# Fitting a nanobody to a molybdopterin synthase sulfur carrier subunit

How can a binder bury nonpolar side chains without stranding the charges beside them? The molybdopterin synthase sulfur carrier subunit from Hypocreomycetidae posed this problem at a site where leucine, isoleucine and aromatic rings lay among acidic residues.

Target sequence: MSATAASTGQCTVLYFAAASSYTGRESETFPAPVPLAQLLAAVERRHPGIRARVLDSCLVTVNLDYVDVPQPGIDDAGVVIQAADEVAIIPPVSSG

Starting nanobody: EVQLVESGGGLVQPGRSLTLSCAASGFDVGTQLTGWYRQAPGKQRELVAAILGDYIKYADSVKGRFTISRDNAKNSIYLQMNSLRPEDTALYYCAAAVMLYGIGNGYWGQGTQVTVSS

Here is the predicted structure of the unmutated complex.
Amino acid sequence: MSATAASTGQCTVLYFAAASSYTGRESETFPAPVPLAQLLAAVERRHPGIRARVLDSCLVTVNLDYVDVPQPGIDDAGVVIQAADEVAIIPPVSSG
Amino acid sequence: EVQLVESGGGLVQPGRSLTLSCAASGFDVGTQLTGWYRQAPGKQRELVAAILGDYIKYADSVKGRFTISRDNAKNSIYLQMNSLRPEDTALYYCAAAVMLYGIGNGYWGQGTQVTVSS
């Protein structure tokens, strides 16, 4: 059921709190489908330094479902982000 | 138990306004990511607006026309929709990403229909 179900397109990354401040943006689009690990690497390429400053301490949702955040260099690439998915980058509620 | 209950949908003429309400229970809207999504027939569900603390995001298609707001005392969020267009016709969902005691889940209301037609 999946051979043609994945459509090529764009997903949207929503930046909250420190992520918004660091990037200077409210949101950004990236090519999809893409595994979450690769999406976060793409975010880092566009915004150098963001991994250490923001991503290492953030929670991530995909379409409002919390997902595990993959570690760089680990076998698990994370959930596959589909076209039209929305990925929220949520730093800790208290600023830090 | 987390619940989200939408109200305020209806049939309106183009150019008119409508306010959607969403009453939340089981979590504080002031501390969790909440918002509005919509889905038109045959289309993918899309974000309309989201709010987390003082941070607000809007879809480009609604910027300047729609306003999300929160009333912490009533534990509710609202979507003020001005200058409505036929392409705003959709089922509108209140939604939240709720983290309680280290456990995170997404929650969705059943939706309220907005139809913009002359």

All structures and binding effects here were computed, so they are plausible guesses rather than measurements. Numbering is sequential along each chain and follows no antibody scheme. Each variant was made from the best binder so far, called the incumbent.

## 1. M99R

Met99, in the binder's CDR3 loop, rested against target Leu59 and Tyr66. With M99R introduced, the predicted verdict was essentially no change, and the incumbent stayed. Arginine kept only the Leu59 contact, suggesting that touching Tyr66 from here mattered little.

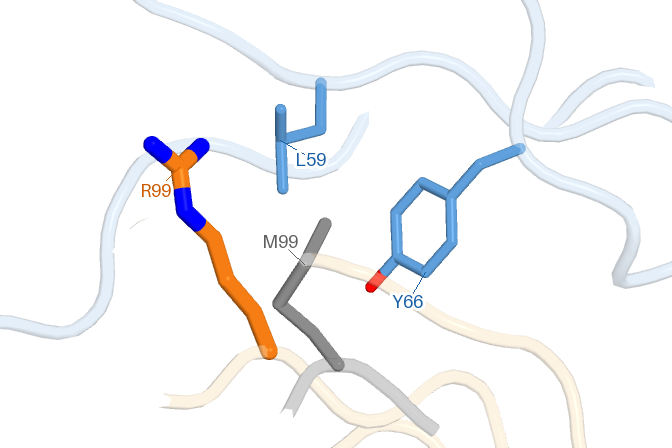
M99R beside target Leu59 and Tyr66, with the old side chain gray, the new one orange and target residues blue. Here and below, any dashes link polar atoms that lie close in one sampled model; the text goes by what most predictions agree on, which may be fewer bonds.

## 2. A95S

Ala95 in CDR3 grazed target Leu64. Carrying A95S, the binder was impaired in predicted binding, and the substitution was dropped. No reliable pose emerged, but a hydroxyl may have been unwelcome in nonpolar surroundings.

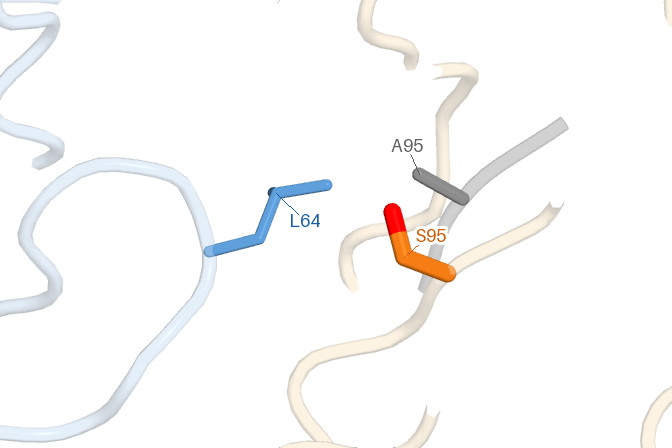
A95S with target Leu64.

## 3. A97V

Ala97 in CDR3 sat against target Leu64 and Tyr66. A97V hurt computed binding badly and was rejected. The variant could not be placed confidently; perhaps the space that held alanine had no room for two more methyl groups.

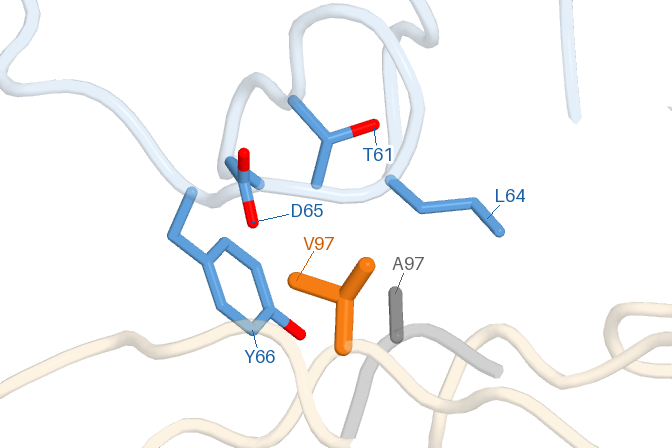
A97V with target Thr61, Leu64, Asp65 and Tyr66.

## 4. G106I

Gly106 in CDR3 brushed target Leu64 and Asp65. G106I rendered the modelled binder less sticky, so glycine stayed. The pose was uncertain, though a branched side chain could have hindered the backbone's approach.

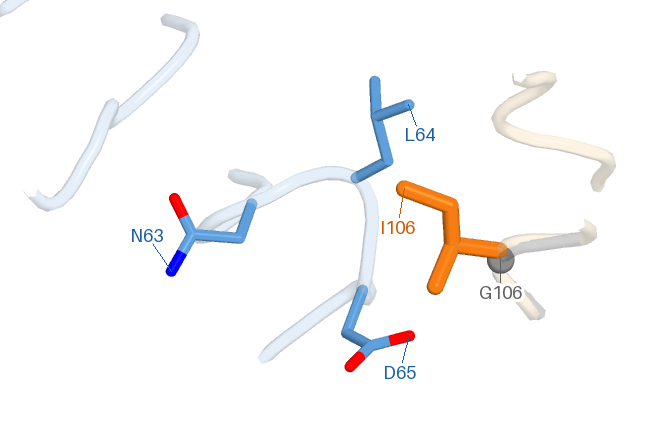
G106I laid onto the incumbent's pose, with target Asn63, Leu64 and Asp65.

## 5. V98M

Val98 in CDR3 scarcely reached target Tyr66. Predicted binding for V98M was far weaker than for the incumbent, which stood. No dependable pose resulted, and the slight original contact did not explain so large a loss.

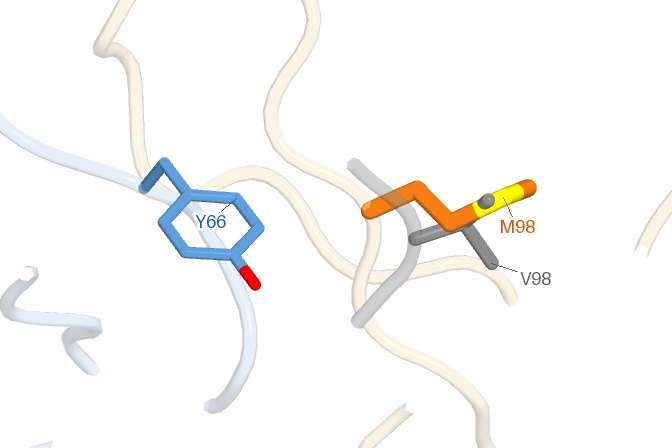
V98M laid onto the incumbent's pose, with target Tyr66.

## 6. T31M/L52F/N105W

Thr31 in CDR1 had no steady partner, Leu52 in CDR2 lay against target Phe16 and Ile90, and Asn105 in CDR3 skimmed target Leu64 and Tyr66. With T31M/L52F/N105W, the predicted verdict was impairment, and none was kept. The pose was unresolved. All three added bulk, but none could be blamed individually.

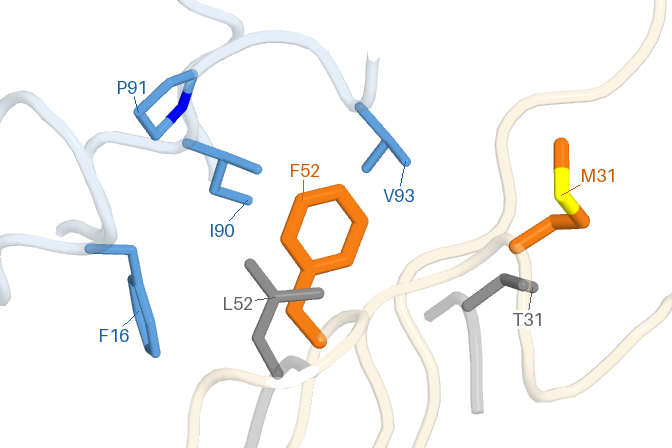
L52F and T31M with target Phe16, Ile90, Pro91 and Val93.

## 7. G104P

Gly104 in CDR3 lightly touched target Tyr66. Carrying G104P, the binder lost predicted affinity and was set aside. Its placement was unclear. Proline restricts the backbone and may have excluded a loop shape open to glycine.

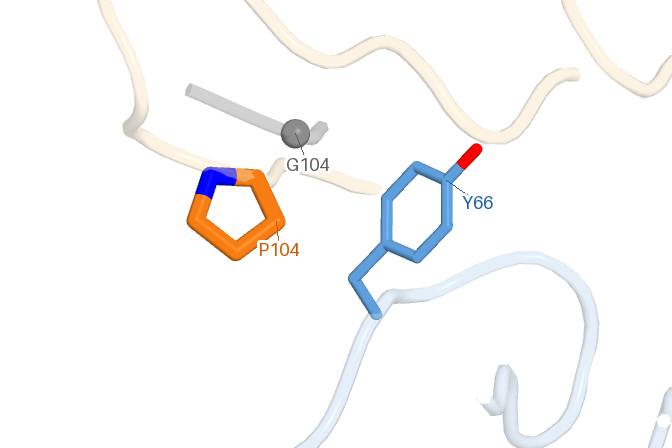
G104P with target Tyr66.

## 8. Y55K/G104R/G106S

Tyr55 in CDR2 leaned on target Ala17, while in CDR3 Gly104 grazed target Tyr66 and Gly106 grazed target Leu64 and Asp65. Y55K/G104R/G106S hurt computed binding and was discarded. Without a trustworthy pose, losing the ring or either flexible glycine remained a possible cause.

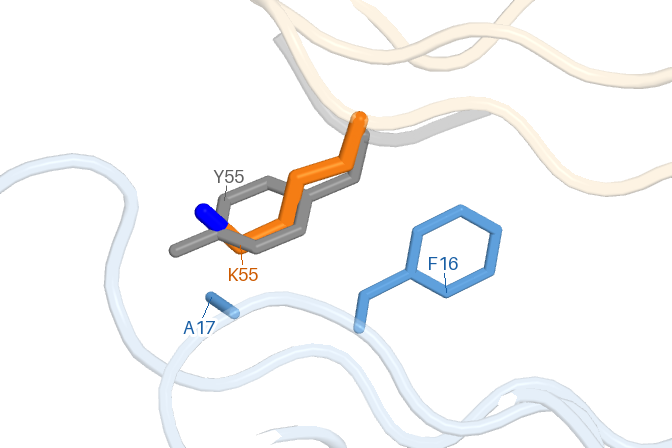
Y55K laid onto the incumbent's pose, with target Phe16 and Ala17.

## 9. Y55M/I56H/A97W

In CDR2, Tyr55 met target Ala17 and Ile56 had no lasting contact; binder Ala97 met target Leu64 and Tyr66. Y55M/I56H/A97W rendered the modelled binder far less sticky and was rejected. No clear pose emerged. Crowding by tryptophan would agree with A97V, although this variant did not isolate it.

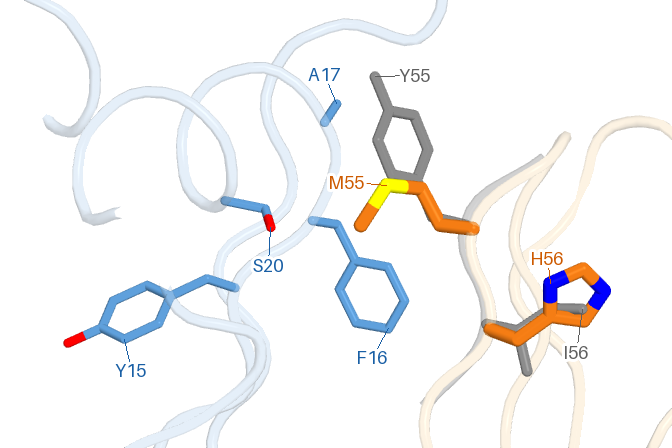
Y55M and I56H laid onto the incumbent's pose, with target Tyr15, Phe16, Ala17 and Ser20.

## 10. A97F

A97F placed a ring where the binder's alanine met target Leu64 and Tyr66. Predicted binding fell far below the incumbent's, so alanine stayed. Although the pose was uncertain, this single substitution strengthened the case for a tight space.

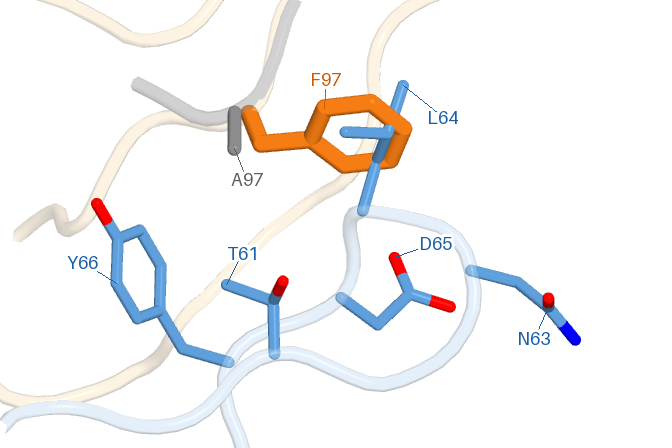
A97F laid onto the incumbent's pose, with target Thr61 and Asn63 through Tyr66.

## 11. K57I

Lys57 in CDR2 hydrogen-bonded to the backbone of target Tyr15 and lay against target Phe16 and Glu26. With K57I introduced, the predicted verdict was improvement, making this the incumbent. Isoleucine gave up the hydrogen bond, kept the other contacts and reached target Leu14. Covering more of this nonpolar strand probably outweighed the lost bond.

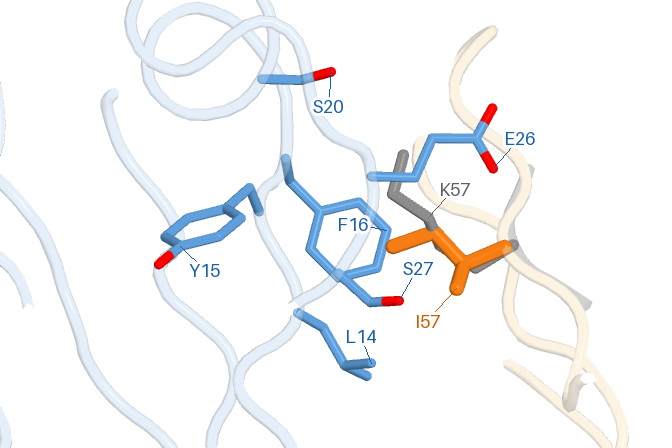
K57I with target Leu14, Tyr15, Phe16 and Glu26.

## 12. A96F

Ala96 in CDR3 made glancing contact with target Leu64. Carrying A96F, the binder was severely impaired in predicted binding, and alanine was retained. The complex was poorly defined; the ring may have disturbed the base of the loop.

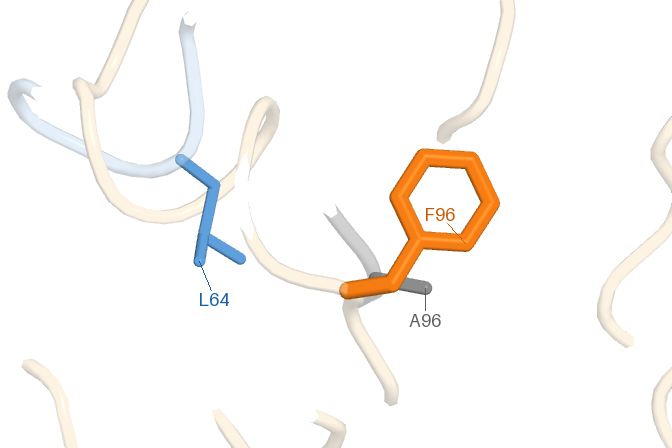
A96F laid onto the incumbent's pose, with target Leu64.

## 13. A96L

A96L gave the same binder position, at the edge of target Leu64, a leucine. It hurt computed binding greatly and was dropped. Again no pose was reliable, but the two results pointed to size rather than aromaticity.

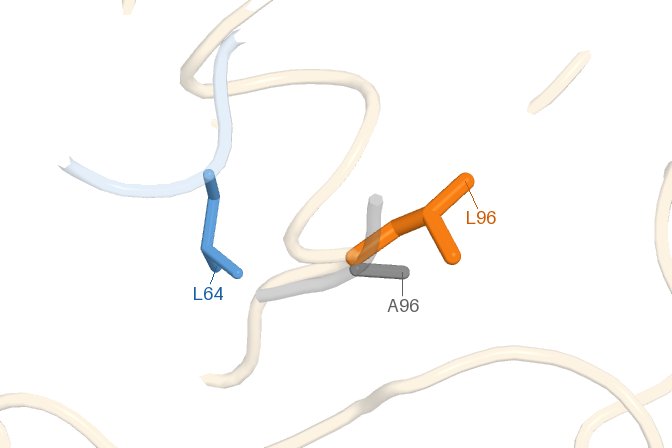
A96L laid onto the incumbent's pose, with target Leu64.

## 14. L33F/Y55F/V98I

Leu33 in CDR1 contacted target Phe16 and Leu64, binder Tyr55 now met target Phe16 and Ala17, and binder Val98 grazed target Tyr66. L33F/Y55F/V98I rendered the modelled binder stickier, and all three entered the incumbent.

Phe33 kept leucine's partners and added target Ala88 and Ile90. Phe55 retained only target Ala17, and Ile98 remained marginal. Broader nonpolar coverage by Phe33 was a plausible reason, but no variant separated the three.

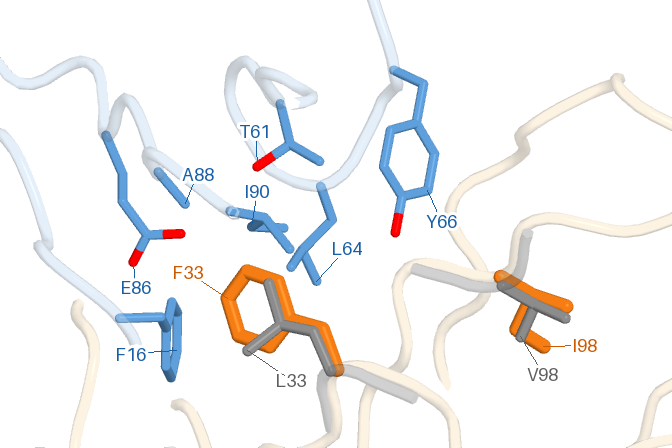
L33F and V98I with target Phe16, Leu64, Tyr66, Ala88 and Ile90.

## 15. G106E

The backbone of binder Gly106 now hydrogen-bonded to target Asp65. Predicted binding for G106E was far weaker than for the incumbent, which remained. No firm pose emerged. As with isoleucine, a side chain may have obstructed the backbone, with repulsion from Asp65 perhaps adding to the cost.

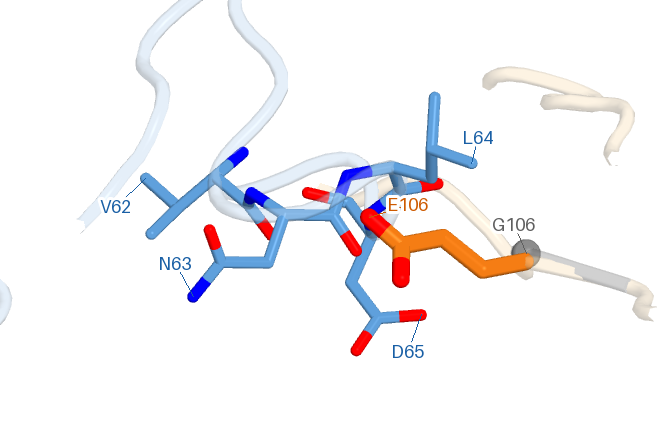
G106E laid onto the incumbent's pose, with target Val62 through Asp65.

## 16. N105R

Asn105 in CDR3 skimmed target Leu64, Asp65 and Tyr66. With N105R introduced, the predicted verdict was improvement, and arginine was carried forward. The contacts stayed equally faint and did not explain the gain, though attraction to acidic Asp65 was possible.

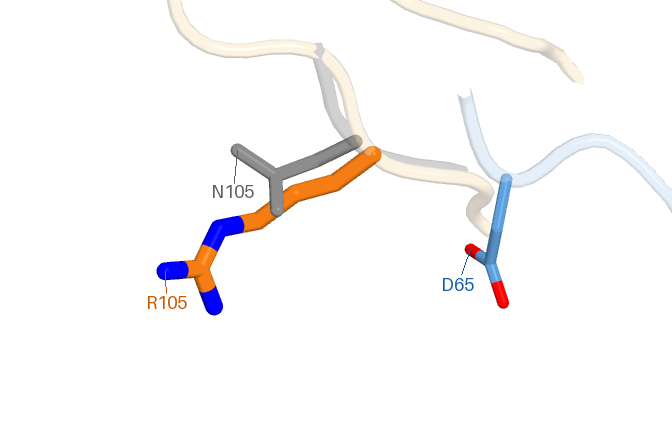
N105R with target Asp65.

## 17. I57T

Binder Ile57 covered target Leu14, Phe16 and Glu26. Carrying I57T, the binder was greatly impaired in predicted binding, so isoleucine stayed. Threonine, smaller and more polar, held only Leu14 and probably covered the patch too poorly.

Elsewhere, binder Phe55 gained target Ser20 and binder Met99 gained target Leu59. However, the binder lost Gln44's contact with target Ala84, Lys63's salt bridge to target Glu26 and Gly106's backbone hydrogen bond to target Leu64.

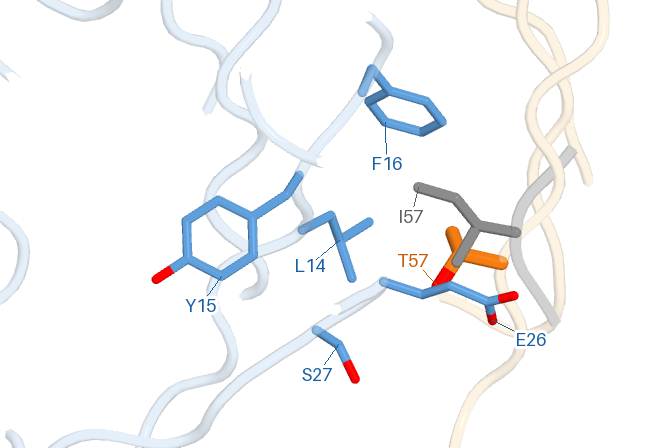
I57T with target Leu14, Tyr15, Phe16, Glu26 and Ser27.

## 18. A97P

Binder Ala97 still nestled against target Leu64 and Tyr66. A97P hurt computed binding severely and was rejected. Proline kept both partners, adding target Thr61 and a backbone hydrogen bond to Tyr66. Binder Phe55 gained target Phe16 and Ser20, and binder Gly104 formed a backbone hydrogen bond with Tyr66. These gains did not explain the loss, which may have reflected crowding or backbone strain.

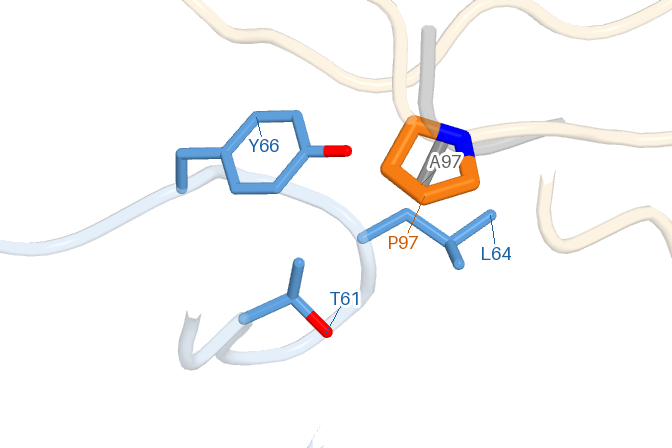
A97P with target Thr61, Leu64 and Tyr66.

## 19. A95W

Binder Ala95 only just reached target Leu64. A95W rendered the modelled binder far less sticky, and the incumbent stood. The pose was undetermined. Together with A95S, this suggested a need for a side chain both small and nonpolar.

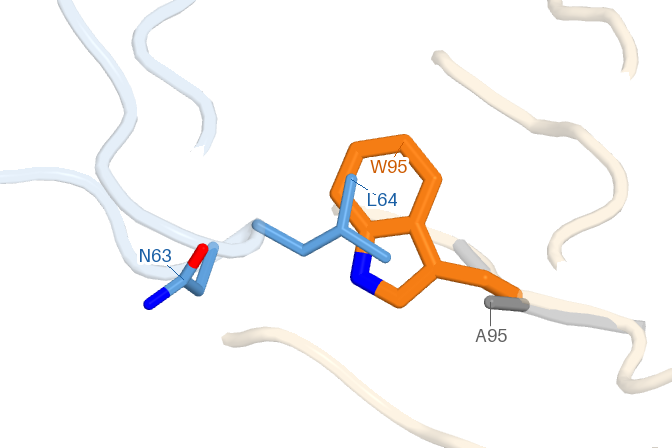
A95W laid onto the incumbent's pose, with target Asn63 and Leu64.

## What this target wants

The best design carried L33F/Y55F/K57I/V98I/N105R. It was predicted to bind far better than the start, with a confidently modelled interface.

Final nanobody: EVQLVESGGGLVQPGRSLTLSCAASGFDVGTQFTGWYRQAPGKQRELVAAILGDFIIYADSVKGRFTISRDNAKNSIYLQMNSLRPEDTALYYCAAAIMLYGIGRGYWGQGTQVTVSS

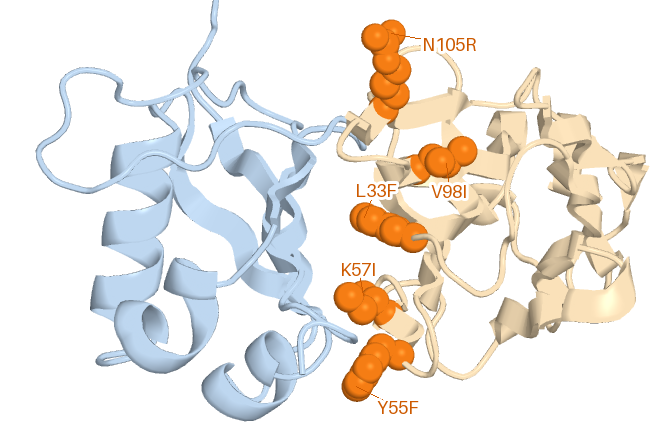
The final complex, with the target pale blue, the binder pale orange and side chains that differ from the start as orange spheres.

The predictions favored nonpolar cover for the target's strands. Binder Phe33 and Leu52 lay over target Phe16 and Ile90, with binder Phe55 nearby on target Ala17. At binder position 57, spanning target Leu14 and Phe16, isoleucine was preferred to lysine or threonine. The binder's Phe33, Tyr37, Ala97 and Trp108 surrounded target Leu64.

The favored design also gave the acids partners: binder Tyr37 hydrogen-bonded to target Glu86, while binder Lys63 and the Tyr58 backbone engaged target Glu26, although these positions were never varied. Arginine was preferred to asparagine at binder position 105, near target Asp65.

In CDR3, the predictions favored alanine at 95, 96 and 97 and glycine at 104 and 106, the last bonding through its backbone to target Leu64 and Asp65. They argued against bulk at those alanines, serine at 95, proline at 97 or 104, methionine at 98, and a branched or acidic side chain at 106.